# Reading a minibinder's interface with a PAS domain

Our target is a PAS domain S-box-containing protein, and the sequence we use may be just one domain of it. The site combines loops, helical segments and a little strand, with hydrophobic side chains set among charged ones.

Here is the target: MLENLSLSTIAAMLDTLPVDLTYMDEKDRIVWFSGHRIFNRPPEIIGRDVRECHKESSWPAIDTMIADFKSGASDLVEHFTDKSDGRKIRIRYMAVRDASGGYLGMVEMADDITSVRPSEPV

And here is our starting design, a minibinder of 70 residues: SVEKLFKVLGEVLKEKVGPSLAKAAKMLGEEDFESLLKNYSFEEAFNILLQYIEDFFGADVAKELAKRAQ

The two are predicted to dock like this:
């Protein structure tokens, strides 16, 4: 129940998760990112359009993803990348919606899956 | 020098990322880099810059910058 949590405690809980979180608002502006970083971000990106963190060749795919989130055609896009240090990173973009289904923006979540164990057969 | 580095950065970003982002990134990155030099050696600040470039645009762009800056 949220009445038992301060905003500072919620922020600390989010920073404790071993995931890299970035929130973009309904106008595609970067508003906030959590303290656990896989992709380092200078604080100067707050308020800037999310596309400014990507090659211009990637912008059409980003445009399509955001349009699909805004229309309700999709709620999640997933892809994978490798960092030069050898880590395997899973990246998920997810639409954020209010209780009525209204679009509030999107969250990007990155996690390190280098050491994730496959399930063993029984 | 800082001016030479950011000329090279602008050229690399224009080729690898796009002309509009290259201009903005050069301007913002130069001020931030000079602030880093208040507390870091040039080599340390350059490695921080390379990490931002990799995290924004990918390892290929960061490697090209490192190659041309030498």
């Amino acid at each position: 129940m949220l009445e038992n949590l301060s905003l500072s405690t919620i922020a600390a809980m989010l920073d404790t998760l071993p995931v890299d979180l970035t929130y973009m608002d309904e106008k595609d502006r970067i508003v906030w990112f959590s303290g656990h970083r896989i992709f380092n971000r200078p604080p100067e990106i707050i308020g800037r359009d999310v596309r400014e963190c990507h090659k211009e060749s990637s912008w059409p795919a980003i445009d399509t993803m955001i349009a699909d989130f805004k229309s309700g055609a999709s709620d999640l896009v997933e892809h994978f990348t490798d960092k030069s240090d050898g880590r395997k990173i899973r990246i998920r973009y997810m639409a954020v919606r209010d209780a009525s289904g209204g679009y509030l923006g999107m969250v990007e979540m990155a996690d390190d899956i280098t050491s994730v164990r496959p399930s063993e057969p029984v | 020098s800082v001016e030479k580095l950011f000329k090279v950065l602008g050229e690399v970003l224009k080729e690898k990322v796009g002309p509009s982002l290259a201009k903005a990134a050069k301007m913002l990155g130069e001020e931030d880099f000079e602030s880093l030099l208040k507390n870091y050696s040039f080599e340390e600040a350059f490695n921080i810059l390379l990490q931002y470039i990799e995290d924004f645009f990918g390892a290929d762009v960061a490697k090209e910058l490192a190659k041309r800056a030498q």

Every structure and binding outcome we discuss is computed rather than measured.

On the target, the site runs from Ile38 to Trp59 and also takes in Lys83 and Ser84. The binder faces it mainly with helices 2 and 3 and the turn out of helix 1. Each variant is made from the best design so far, which we call the working design, and is compared with it.

## Helix 3 and its neighbors

After we change binder Asp55 to Trp, the predicted affinity is lower. This helix 3 aspartate rests against target Phe39, hydrogen bonds to the backbone and side chain of Asn40, and forms a salt bridge with Lys83. A bulky, neutral indole presumably cannot maintain that network, although the variant has no reliable pose in which to check. We keep the aspartate.

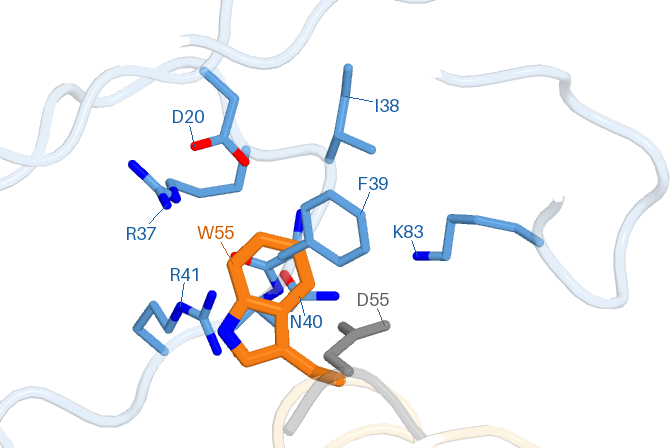
Asp55 to Trp is overlaid on the earlier pose, with the old side chain gray, the new one orange, and target residues including Phe39, Asn40 and Lys83 blue. In every panel, a dashed line is a polar contact in that particular model; the description keeps to bonds found in a majority of the models.

At first look, binder Glu54 to Asp with Val61 to Ala seems to hurt predicted binding. Glu54, in helix 3, hydrogen bonds to target Ser84, while Val61, in helix 4, only grazes target Lys55. Both replacements are shorter and may fall out of reach, but the new placement is uncertain and we cannot separate the edits.

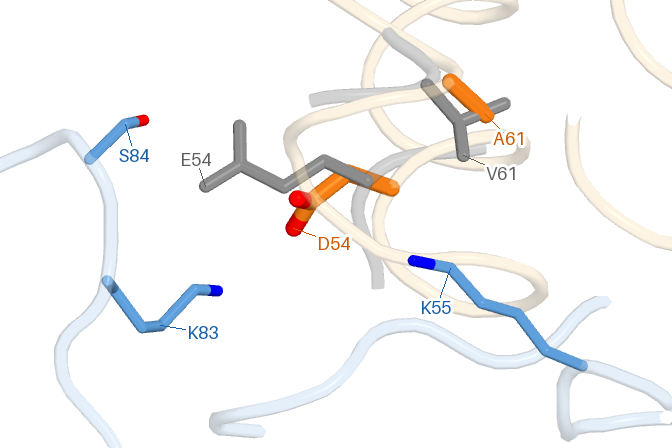
Glu54 to Asp and Val61 to Ala are overlaid on the earlier pose, near target Lys55, Lys83 and Ser84.

What binder Asp55 to Asn does to modelled binding, relative to the working design, is reduce it. Asparagine has nearly the same shape and can still hydrogen bond, yet no dependable pose emerges. That suggests the negative charge facing target Lys83 matters in its own right.

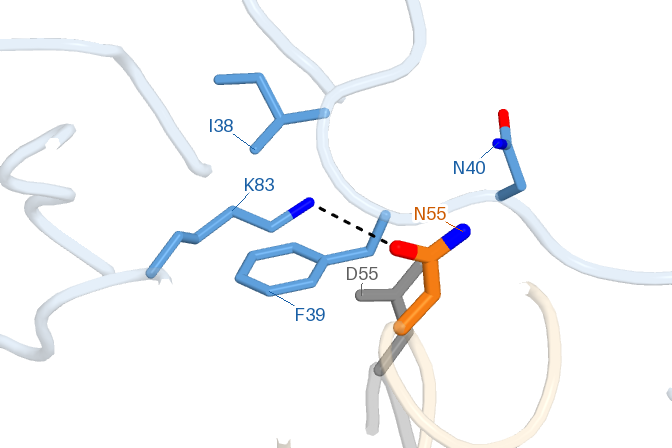
Asp55 to Asn appears with target Ile38, Phe39, Asn40 and Lys83.

Changing binder Gln51 to Asp makes predicted binding weaker. This helix 3 glutamine only brushes target Asn40 and Lys83, and the variant cannot be placed with confidence, so the contacts do not explain the loss. Aspartate's poor helix propensity is one possibility.

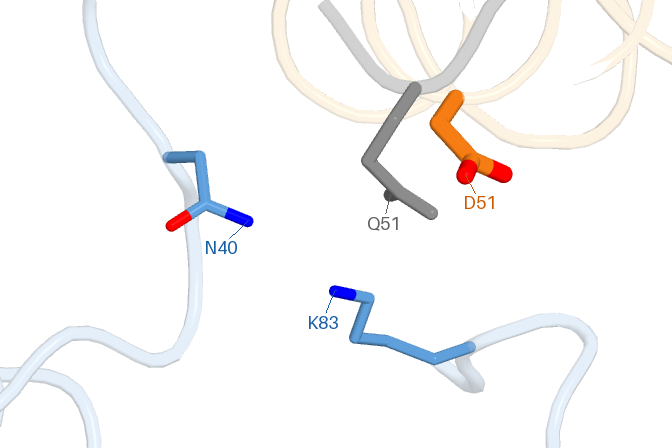
Gln51 to Asp appears beside target Asn40 and Lys83.

With binder Phe56 to Glu introduced, the computed affinity falls. The ring reaches from helix 3 to lie among target Arg41, Pro42, Ile45 and Cys53. We have no trustworthy pose for the glutamate, but burying a charge on this largely nonpolar patch would probably be costly, even with an arginine nearby.

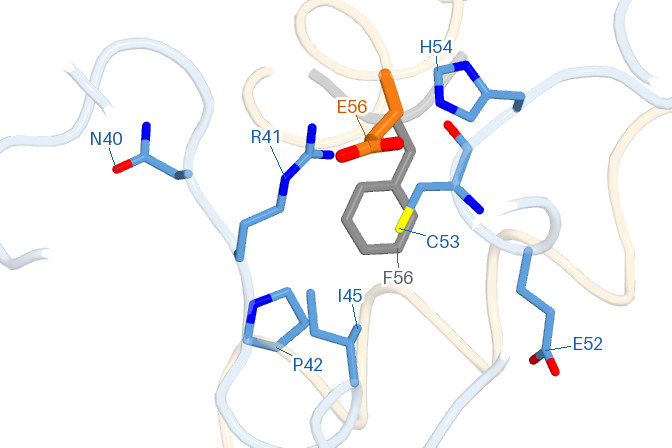
Phe56 to Glu is overlaid on the earlier pose, among target Arg41, Pro42, Ile45 and Cys53.

Carrying Asp55 to Ser, the binder is expected to bind more weakly than the working design. Its position on the target is unresolved. Serine offers a hydroxyl, but it is short and uncharged, and probably cannot link target Asn40 and Lys83 as aspartate does.

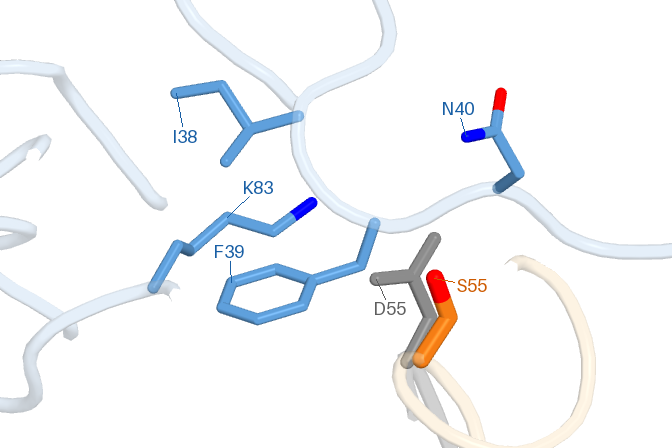
Asp55 to Ser is overlaid on the earlier pose, beside target Phe39, Asn40 and Lys83.

After binder Asp55 to Asn and Phe57 to Tyr together, the predicted affinity is lower. Phe57, also in helix 3, lies against target Cys53 and His54, and without a firm pose we cannot say what the added hydroxyl does. The asparagine is already unfavorable alone, so we learn little about the tyrosine. The starting sequence remains our working design.

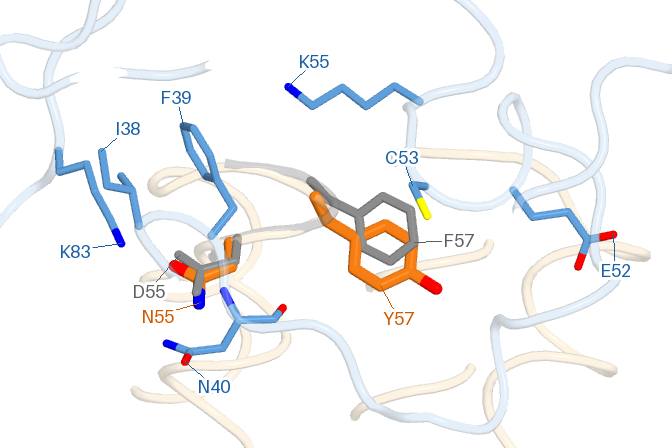
Asp55 to Asn and Phe57 to Tyr are overlaid on the earlier pose, near target Asn40, Cys53 and Lys83.

## The surface around target Glu56 and Trp59

On a quick reading, binder Leu21 to Tyr with Glu54 to Trp seems to hurt modelled binding. Leu21, in helix 2, nestles against target Glu52, Glu56 and Trp59, while Glu54 bonds to target Ser84. Large rings could crowd the first spot or disrupt the second, but no clear pose emerges and either edit could be responsible.

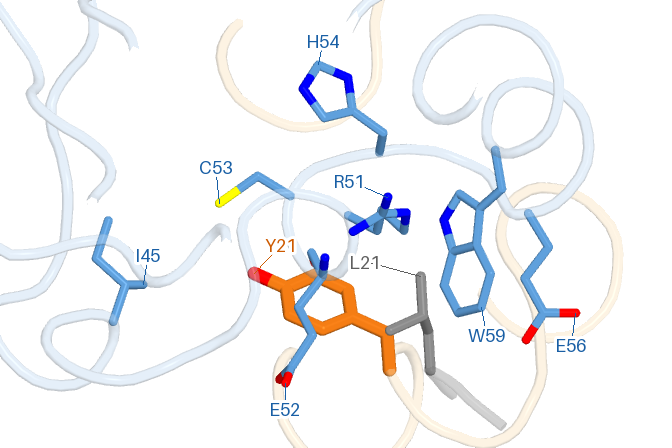
Leu21 to Tyr appears with target Glu52, Glu56 and Trp59.

What binder Ser20 to Lys with Phe57 to Tyr does to predicted binding is improve it greatly. In the loop before helix 2, Lys20 keeps the backbone hydrogen bond to target Glu56 and trades serine's side-chain bond for packing against Glu56 and Trp59. A long, positive side chain plausibly suits an acid beside an aromatic ring. Tyr57 retains the contacts with target Cys53 and His54, adds Lys55, and hydrogen bonds to the backbone of Glu52.

Elsewhere, binder Leu28 meets target Glu44, binder Asp32 meets target Pro42, and binder Glu31 forms a salt bridge with target Arg48, while binder Val17 leaves target Lys55. We cannot credit either edit alone, and both enter the working design.

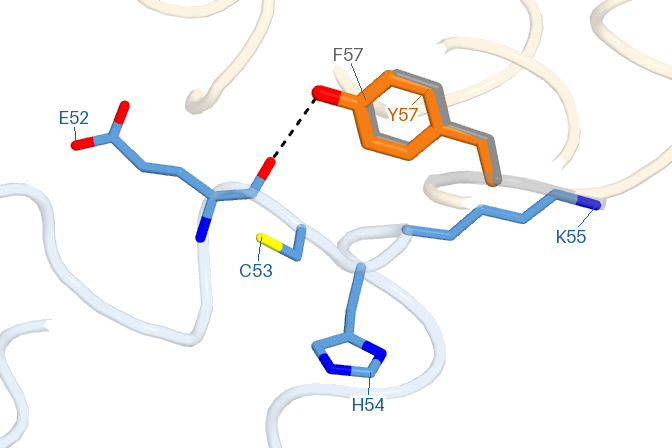
Phe57 to Tyr appears with target Glu52, Cys53, His54 and Lys55.

Changing binder Leu21 to Met and Asp55 to Ala makes computed binding much weaker. No convincing pose remains. Methionine might preserve some packing against target Trp59, whereas alanine has no polar side chain for target Asn40 or Lys83. The earlier variants make alanine a suspect, but this pair does not isolate it.

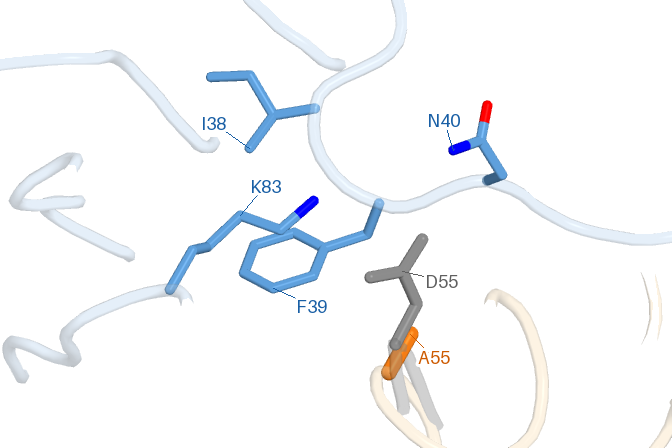
Asp55 to Ala is overlaid on the earlier pose, near target Phe39, Asn40 and Lys83.

With binder Val17 to Asp introduced, the predicted affinity falls sharply. Val17, at the end of helix 1, shares a backbone-to-backbone hydrogen bond with target Glu56. Aspartate could in principle keep that bond, but the pose becomes uncertain. Perhaps the new acid repels the target's glutamate or unsettles the binder's helix.

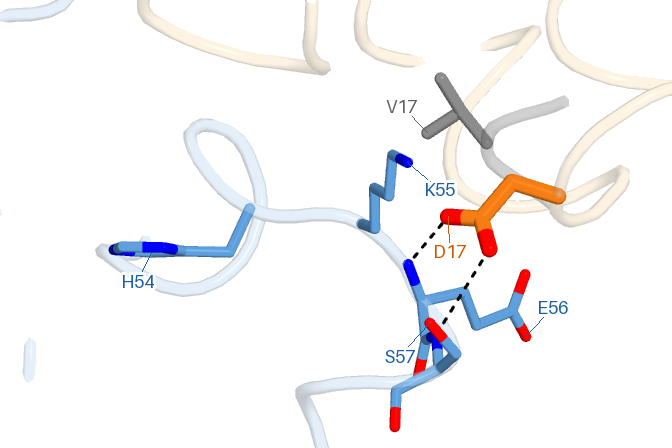
Val17 to Asp appears with target His54, Lys55, Glu56 and Ser57.

Carrying Gly18 to Arg and Lys20 to Arg, the binder is expected to bind far more weakly than the working design. In this binder loop, Gly18 hardly meets target Glu56, while Lys20 lies along Glu56 and Trp59. The turn may need glycine's flexibility, or arginine may fit poorly in place of lysine. With paired edits and no settled pose, we cannot tell.

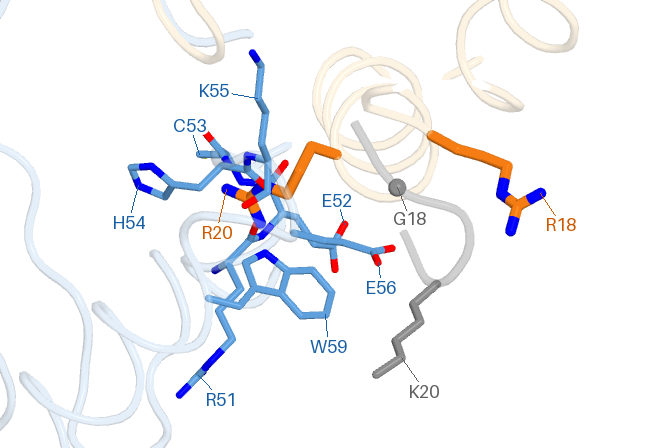
Gly18 to Arg and Lys20 to Arg are overlaid on the earlier pose, near target Glu56 and Trp59.

## The face formed by helices 2 and 3

After binder Tyr52 to Asn, the modelled affinity is much lower. This helix 3 tyrosine covers target Asn40, Arg41 and Pro42. The variant has no reliable placement, and a small amide probably cannot replace the broad face of the ring. We keep the tyrosine.

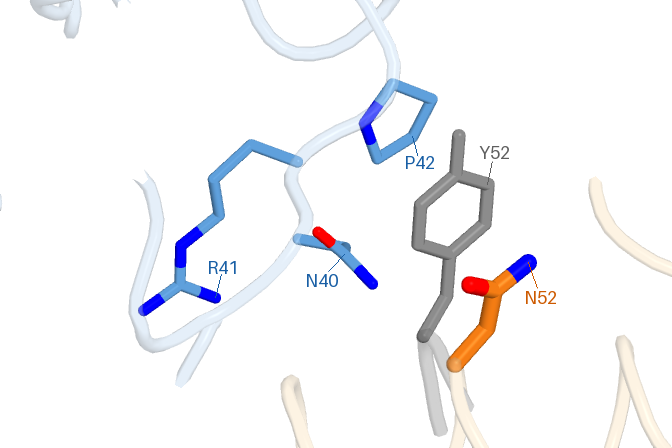
Tyr52 to Asn appears with target Asn40, Arg41 and Pro42.

At first look, binder Leu21 to Lys with Phe56 to Lys seems to hurt predicted binding badly. The leucine sits against target Glu52, Glu56 and Trp59, and the phenylalanine on the patch around target Pro42. Both become charged, and Lys56 may also be repelled by target Arg41. The pose is unresolved, and we cannot divide the loss between the edits.

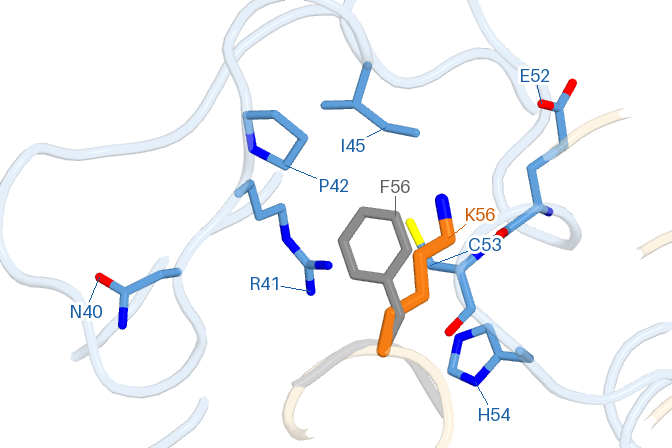
Phe56 to Lys is overlaid on the earlier pose, among target Arg41, Pro42, Ile45 and Cys53.

What binder Phe56 to Met does to computed binding is improve it. Methionine keeps target Pro42 and Cys53 but gives up Arg41 and Ile45. Meanwhile binder Leu28 gains target Pro42 and Ile45, binder Asp32 comes against target Glu44, and binder Glu54 loses its bond to the backbone of target Ser84. A flexible side chain that, unlike glutamate or lysine, stays nonpolar may let helix 2 settle onto the patch. Met56 joins the working design.

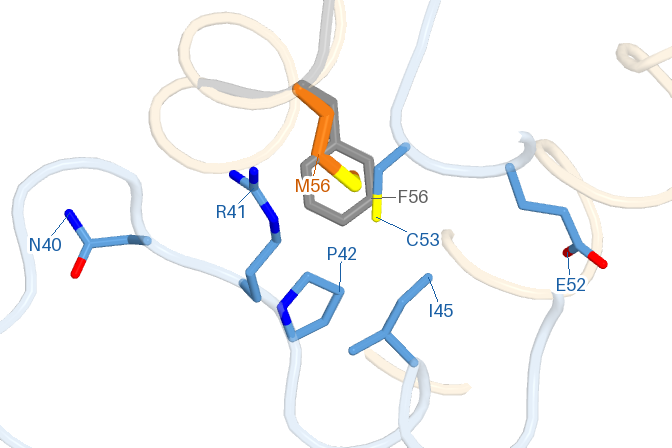
Phe56 to Met appears with target Arg41, Pro42, Ile45 and Cys53.

Changing binder Glu54 to Pro makes predicted binding much weaker. Proline cannot supply the glutamate's hydrogen bond to target Ser84, and it lacks the backbone amide hydrogen that a helix relies on. We have no dependable pose, but a distortion of helix 3 could well displace binder Asp55, Met56 and Tyr57 too.

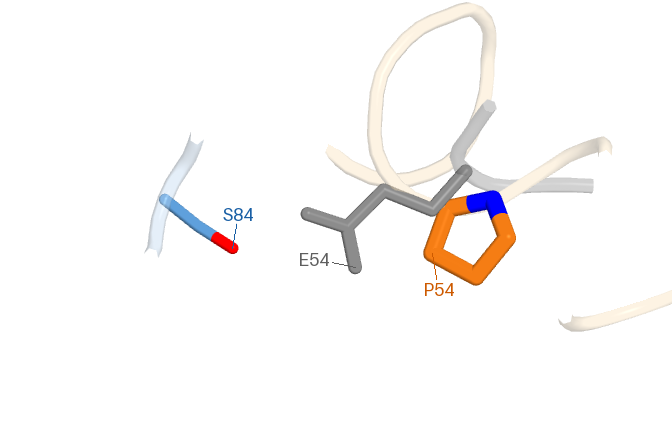
Glu54 to Pro is overlaid on the earlier pose, beside target Ser84.

With binder Leu21 to Glu introduced, the modelled affinity falls steeply. The glutamate still touches target Glu52 and keeps its backbone hydrogen bond to Glu56, but the packing against Glu56 and Trp59 is gone. Further along helix 2, binder Leu28 leaves target Ile45, and binder Glu31 loses both target Glu44 and its salt bridge with Arg48. New contacts at binder Val17, Glu54 and Asp55 evidently do not compensate. The likely trouble is an acid placed between two target acids, so leucine stays.

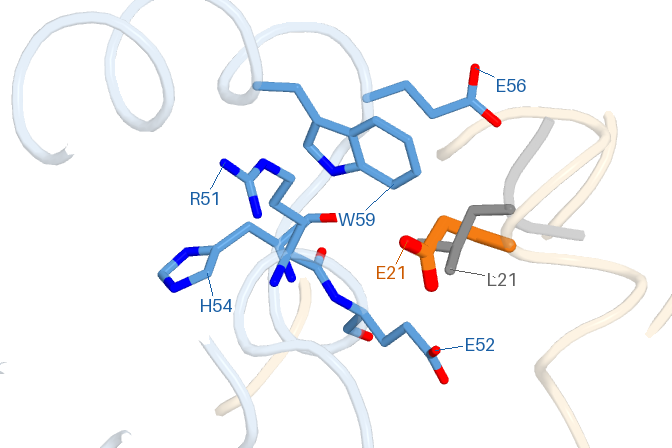
Leu21 to Glu appears with target Glu52, Glu56 and Trp59.

Carrying Asp32 to Ala, the binder is expected to bind far more strongly than the working design. This helix 2 aspartate lies against target Pro42 and Glu44, bringing two negative charges close together. Alanine keeps the proline contact and presumably relieves the repulsion. Binder Ser35 now hydrogen bonds to target Glu44, while binder Glu31 no longer rests against it. Binder Val17 also regains target Lys55, and binder Gln51 settles against target Asn40. Ala32 enters the working design.

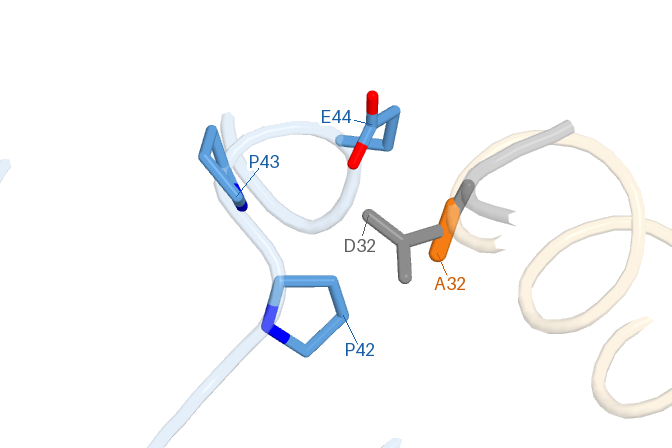
Asp32 to Ala appears with target Pro42, Pro43 and Glu44.

## The whole interface

Our best design overall carries Ser20 to Lys, Asp32 to Ala, Phe56 to Met and Phe57 to Tyr. It is predicted to bind far better than the start, and its interface is modelled with confidence.

Here is its sequence: SVEKLFKVLGEVLKEKVGPKLAKAAKMLGEEAFESLLKNYSFEEAFNILLQYIEDMYGADVAKELAKRAQ

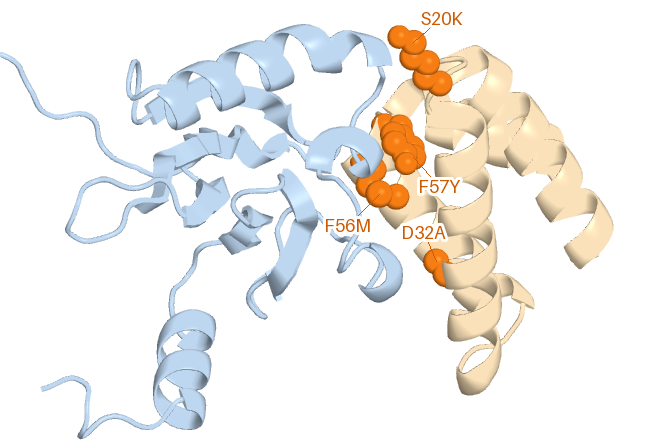
The final complex has the target in pale blue and the binder in pale orange, with the side chains that differ from the start as orange spheres.

So what does this target want? On binder helix 3, the predictions favor an aspartate at 55 to link target Asn40 and Lys83, a broad ring at 52, and a nonpolar side chain at 56, preferably methionine, against target Pro42 and Cys53. They also favor keeping binder Gln51 and Glu54. Tyrosine at 57, bonding to the target's backbone, and lysine at 20, lying along target Glu56 and Trp59, are supported as a pair.

On binder helix 2, the predictions favor leucine at 21 against target Trp59 and a small, neutral residue at 32. Binder Leu28, Glu31, Ser35 and Asp60 add contacts, though no variant tests them. The predictions argue against acids at binder positions 17, 21 and 32, which face target glutamates, against a charge at 56, and against proline within helix 3.